A tryptophan on a strand marks the site studied here, where a helix borders a largely hydrophobic stretch of sheet. The target was a histidine kinase from Pseudomonadota, possibly a single domain of it, and the binder was an 87-residue helical minibinder.

Target sequence: MKKMLAAAALATMLIPCVSFAETLKFPSEKPIAQITIPDSWGPEETETGIQATSDDSAIYLSIDIADEKTSDKVISDAIDFLQQNGVSIDEKSQKESDDTVNGMKMSNLDWSGKDKDGPVNIGLSFLSPKPGKLLVITYWGTKGEQEKHGPELLAIIQSLKSAGK

Starting binder: QRRNRIQHLVQRIFSLLYRFYRAVARRDEEDMDEVRREFEEIFNSVDDEERPKVEFIFRAAVFFLKIYFEYFPDDDERRRERERRRQ

All structures and binding outcomes below were predicted, not measured. Each step made one or more changes to the template, the best binder up to that point, and was compared with it.

## Step 1: F63L

The best guess from the modelling was that F63L weakened binding. In the template, F63 on binder helix 3 lay against the target's E96, S107, N108, L109 and F126. The variant had no reliable placement on the target. A short, branched leucine may have covered this patch of sheet poorly. The change was dropped.

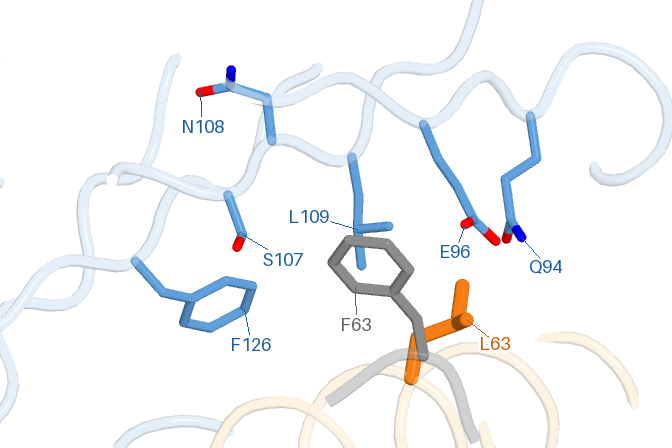
F63L near target E96, S107, L109 and F126, with the old side chain gray, the new one orange and target residues blue. Here and below, any dashes link polar atoms that lie close in one sampled model; the text follows the consensus of the predictions, so the two can differ.

## Step 2: Y68F

Once Y68F was in the sequence, predicted affinity was lower. The binder's Y68, on helix 3, had both touched and hydrogen-bonded to the target's E68. Phenylalanine keeps the ring but lacks the hydroxyl, so that bond probably mattered in the starting arrangement. No dependable complex emerged, and tyrosine stayed.

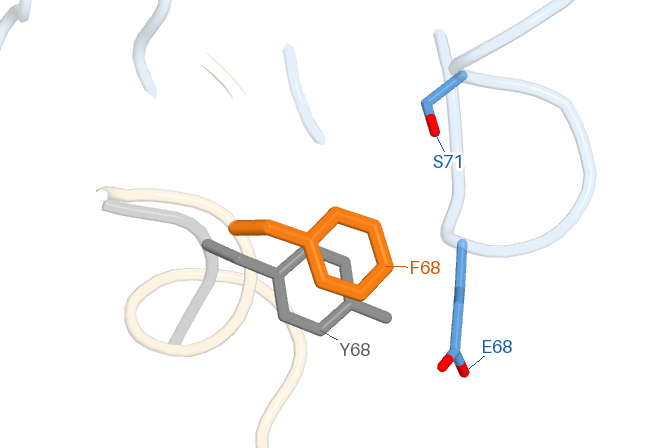
Y68F beside target E68 and S71.

## Step 3: R2S/Q11A/A25V/Y71L

With R2S/Q11A/A25V/Y71L, the modelled complex was less stable. Binder R2 and A25 had made no lasting contact, and Q11 only grazed the target's D72. Y71, on helix 3, had hydrogen-bonded to target S107 and the F126 backbone, which leucine cannot do. The variant's position was uncertain, no single change could be blamed, and the set was discarded.

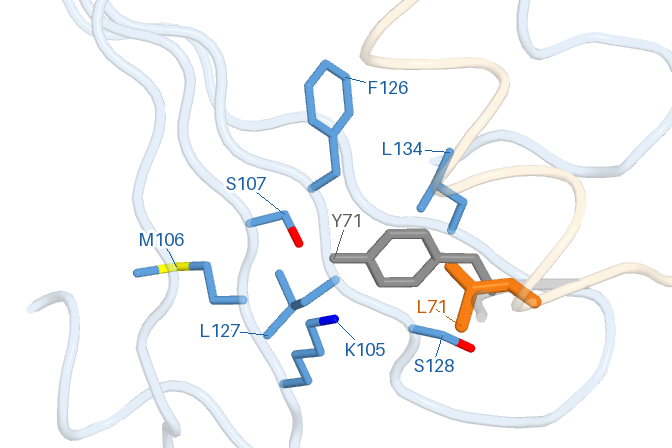
Y71L near target S107, F126, L127, S128 and L134.

## Step 4: Q7A/F56A

The Q7A/F56A variant's affinity was estimated to be far below the template's. Q7 on binder helix 1 had hydrogen-bonded to target D77, while F56 on helix 3 rested against target I79, I89 and W111. Alanine offers neither a polar group nor bulk, so either loss could explain why no clear binding arrangement was found. Neither change was kept.

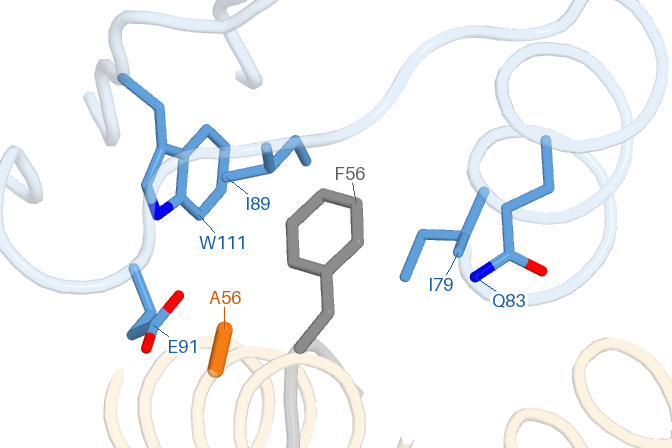
F56A beside target I79, I89 and W111.

## Step 5: Q7K/F63K

The predicted effect of Q7K/F63K was much weaker binding, with no settled position on the target. A lysine at binder position 7 might have paired with target D77, but the other replaced a ring lying against target L109 and F126. Burying a charge there was a plausible cost, though it was not tested alone. The template was unchanged.

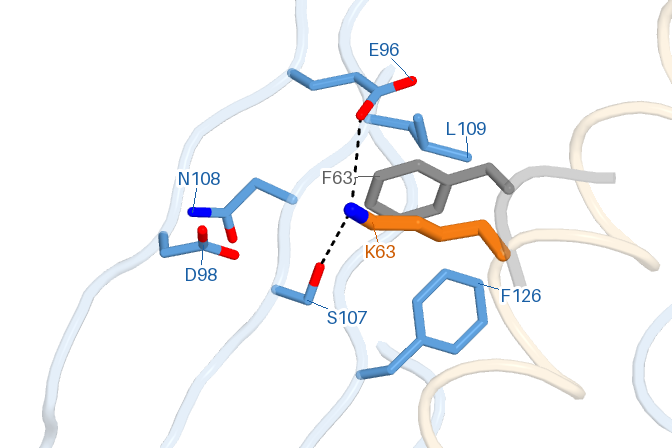
F63K near target E96, D98, L109 and F126.

## Step 6: R3L/I67L

The bottom line on R3L/I67L was far poorer predicted binding. Leucine could not reproduce the hydrogen bond from R3, on binder helix 1, to target Q84. I67, on helix 3, had only brushed target S107. The variant could not be placed reliably, the two effects were inseparable, and both changes were rejected.

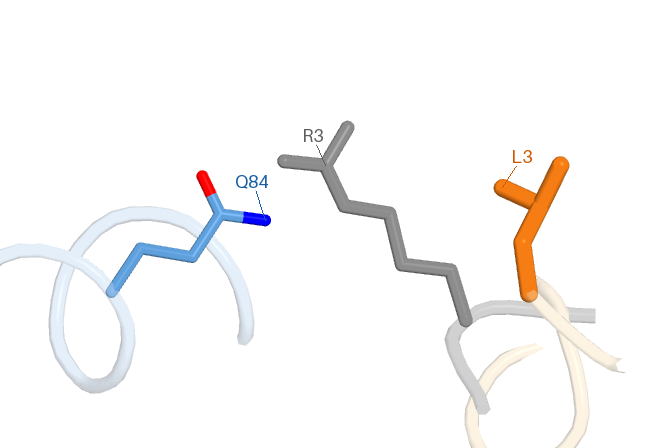
R3L near target Q84, with the variant laid onto the earlier design's pose.

## Step 7: Y18F

The modelling suggested that Y18F strengthened binding. Neither residue at this position on binder helix 1 made sustained contact with the target, so the contacts did not explain the gain. Removing the hydroxyl may have suited the binder's own packing. The variant became the template.

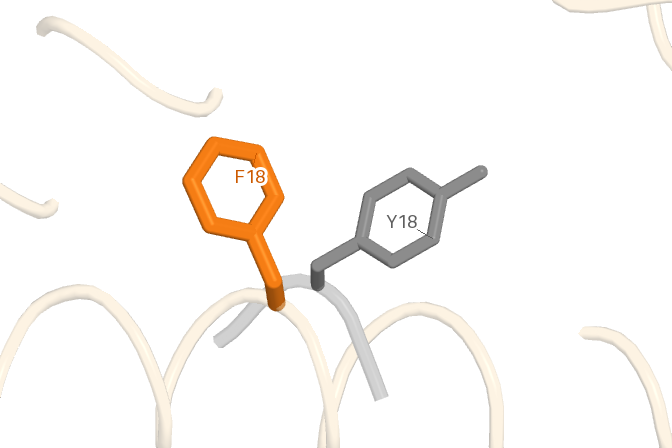
Y18F, with no target residue close enough to be drawn.

## Step 8: I57D

With I57D in place, computed affinity was much lower, and the binder found no convincing position. I57, on helix 3, had made only glancing contact with target I79. Aspartate probably put a charge in hydrophobic surroundings, and it is also a poor helix former. Isoleucine was retained.

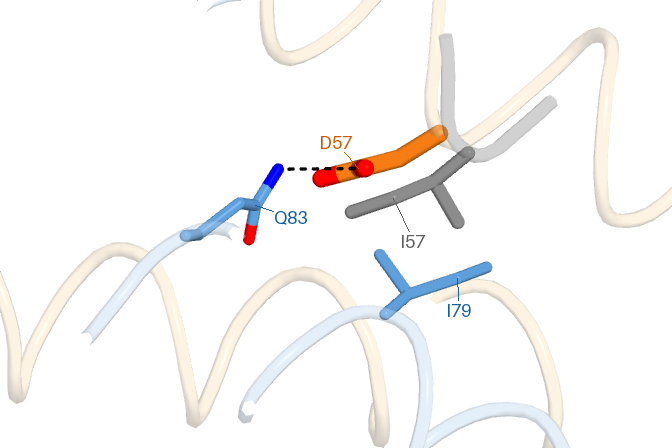
I57D near target I79 and Q83.

## Step 9: A60Y/F64W

When the binder acquired A60Y/F64W, the predicted complex was far less stable. On helix 3, A60 had touched target W111, and F64 had sat among target S71, I75, F126 and L134. Enlarging both, one helical turn apart, may have overfilled the space between the target's helix and sheet. No trustworthy arrangement resulted, and the pair was dropped.

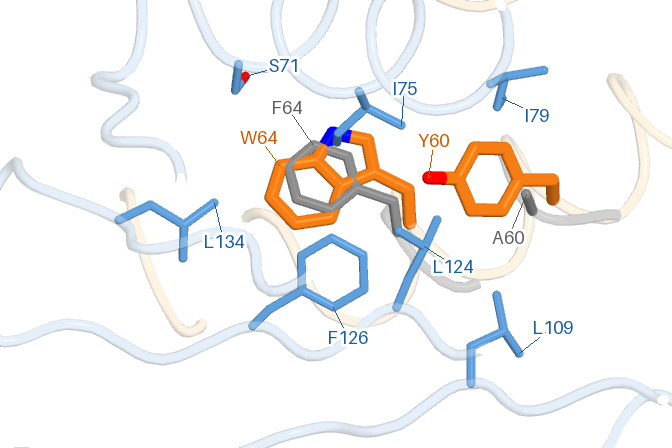
A60Y/F64W near target I75, I79, L109, L124, F126 and L134.

## Step 10: Q1M/F63M

The estimated affinity of Q1M/F63M was far higher than the template's. Binder position 1 stayed clear of the target. M63 kept the old ring's contacts with target E96, S107, L109 and F126, though not N108. Flexible, unbranched methionine may have fitted the sheet better than phenylalanine or leucine, but it was not tested alone.

The binder also shifted. Its F14 reached target S71, F18 met E68, and K53 formed a salt bridge with D80, while binder V10, R59 and A60 left target S76, E91 and W111, respectively. Both changes were carried forward.

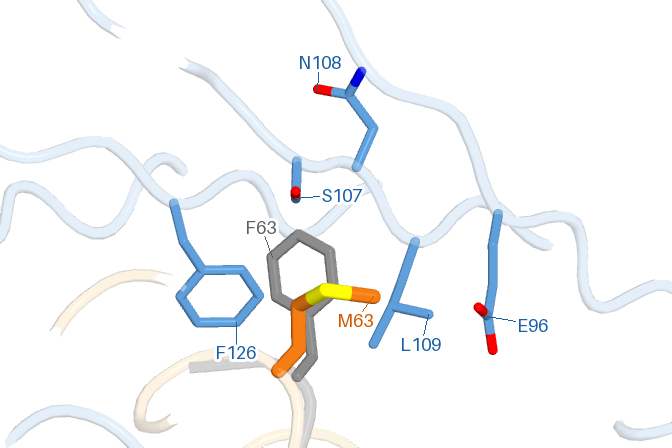
F63M near target E96, S107, L109 and F126, with the old binder laid onto the new pose.

## Step 11: V10H/R22W/M63Y/F64L

The expected effect of V10H/R22W/M63Y/F64L was much weaker binding. On binder helix 1, V10 had touched target D72, and R22 had formed a salt bridge with target E68 that tryptophan cannot make. On helix 3, M63 and F64 had both lain against target F126. With so much altered and no credible placement, the cause remained open. The set was discarded.

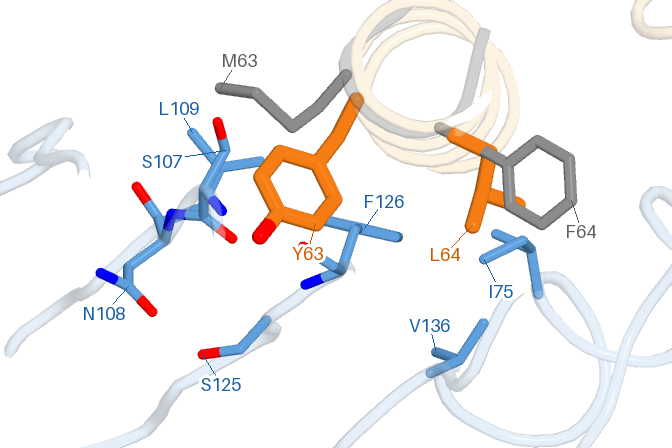
M63Y/F64L near target I75, L109, F126 and V136, with the variant laid onto the earlier design's pose.

## Step 12: Y71A

On balance, Y71A improved predicted binding. By now the binder's Y71 had lost its original hydrogen bonds and leaned on target loop residues S128 and K130. Alanine only skimmed S128, and the salt bridge from binder E70 to target K105 disappeared. Lost contacts did not explain a gain, although the ring may have crowded the loop. Y71A joined the template.

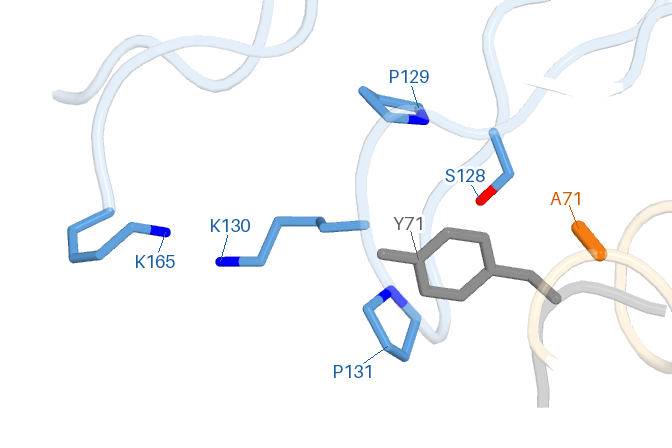
Y71A beside target S128, P129, K130 and P131.

## Step 13: F64L

The prediction was that F64L greatly weakened binding. The binder's F64 had filled a pocket formed by target A66, S71, I75, F126, L134 and V136, whereas leucine reached only L109 and F126. Binder Q11 also left target D72, although E70 regained its salt bridge to target K105. This isolated change suggested that the pocket needed the ring's size and shape, and F64 stayed.

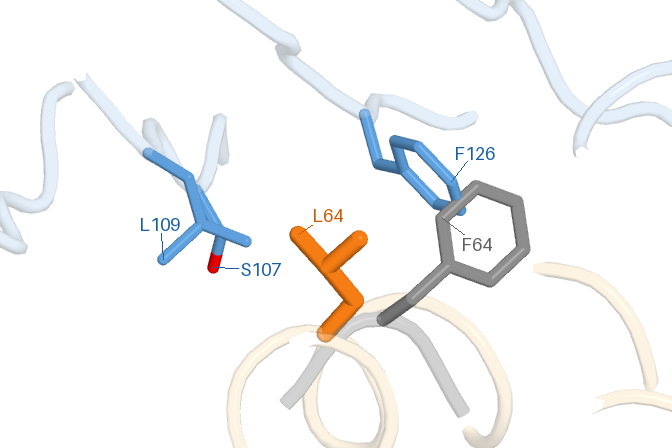
F64L near target S107, L109 and F126, with the old binder laid onto the new pose.

## Step 14: R22K/E55G/E70L/F72N

Once R22K/E55G/E70L/F72N was introduced, predicted affinity was much lower. Binder K22 preserved the salt bridge to target E68, G55 removed a like charge near target E91, and L70 gave up a marginal contact with target K105. In the binder's loop, N72 lost the ring's packing against target S128, K130 and P131. Binder R59 traded its salt bridge with target E91 for a hydrogen bond to Q94. The lost ring and a helix-loosening glycine were both plausible causes. Nothing was kept.

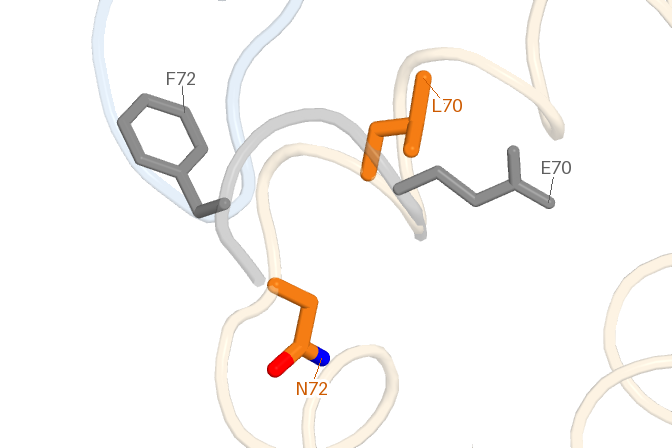
E70L/F72N, with the old binder laid onto the new pose and no target residue close enough to be drawn.

## Step 15: A60L/M63Y

With A60L/M63Y, the computed complex was far less stable. Binder L60 packed against target I79 and L124, where alanine had made only light contacts in that region. Y63 kept target E96, L109 and F126 but lost S107. The binder moved, pulling its V10 and Q11 from target D72 and F14 from S71, despite new contacts with Q84, S76 and E91. The combined bulk may have displaced it, and both changes were rejected.

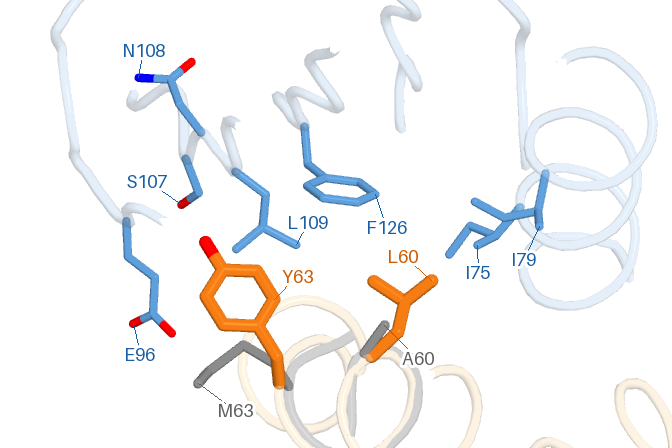
A60L/M63Y near target I75, I79, L109 and F126, with the old binder laid onto the new pose.

## Step 16: I6L/A60I/I67V/F72Y

The I6L/A60I/I67V/F72Y variant's affinity was estimated to exceed the template's. L6 on binder helix 1 made new contacts with target I79 and D80, and I60 packed against target I75, L109, W111 and L124. The smaller V67 kept target F126, L127 and L134 but released K105 and S107. Y72 retained the ring's packing and added hydrogen bonds to the backbone of target S128, P129 and K130. Binder K53 lost its links to target D80 and Q83. Fuller packing and the new hydroxyl may both have helped, but no change was isolated. All were kept.

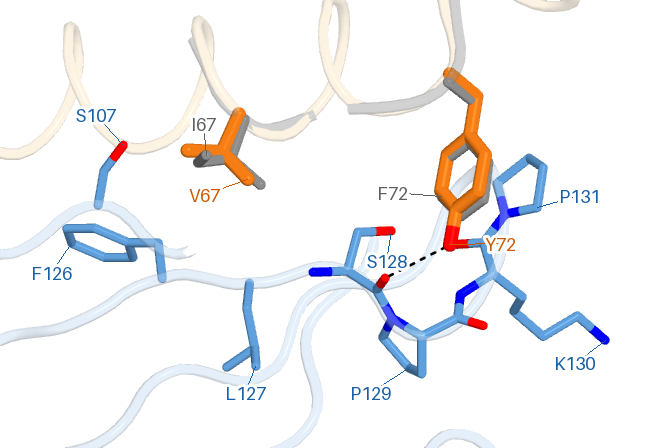
I67V/F72Y near target F126, L127, S128, P129, K130 and P131.

## The final design

The best design carried Q1M/I6L/Y18F/A60I/F63M/I67V/Y71A/F72Y. It was predicted to bind far better than the starting binder, with a confidently modelled interface.

Final binder: MRRNRLQHLVQRIFSLLFRFYRAVARRDEEDMDEVRREFEEIFNSVDDEERPKVEFIFRIAVMFLKVYFEAYPDDDERRRERERRRQ

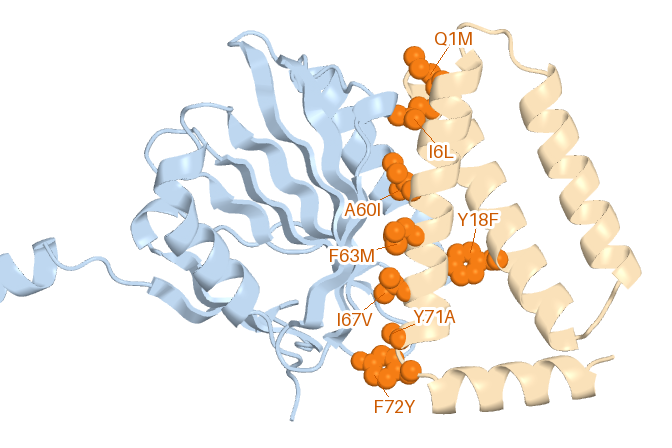
The whole final complex, with the target pale blue, the binder pale orange and side chains that differ from the start as orange spheres.

The predictions favored a hydrophobic face on binder helix 3, with F56 and I60 against the target's W111 and M63, F64 and V67 around its F126. The clearest requirement was phenylalanine at position 64. The best design paired it with flexible methionine at 63 and medium-sized aliphatic residues at 60 and 67, although these arrived alongside other changes.

Around that core, the predictions favored nonpolar binder residues L6, V10 and F14 along the target's helix, phenylalanine at 18, a small residue at 71, and tyrosine at 72 to meet the target's loop backbone. Tyrosine was also preferred at 68, at least in the starting arrangement. At the rim, binder R22, K53 and K66 paired with target E68, E91 and D98.

The predictions disfavored aspartate at binder position 57 and leucine at 63 or 64. Less certainly, they argued against a charge at 63, removing the ring at 56 or 72, and enlarging position 60 together with 63 or 64.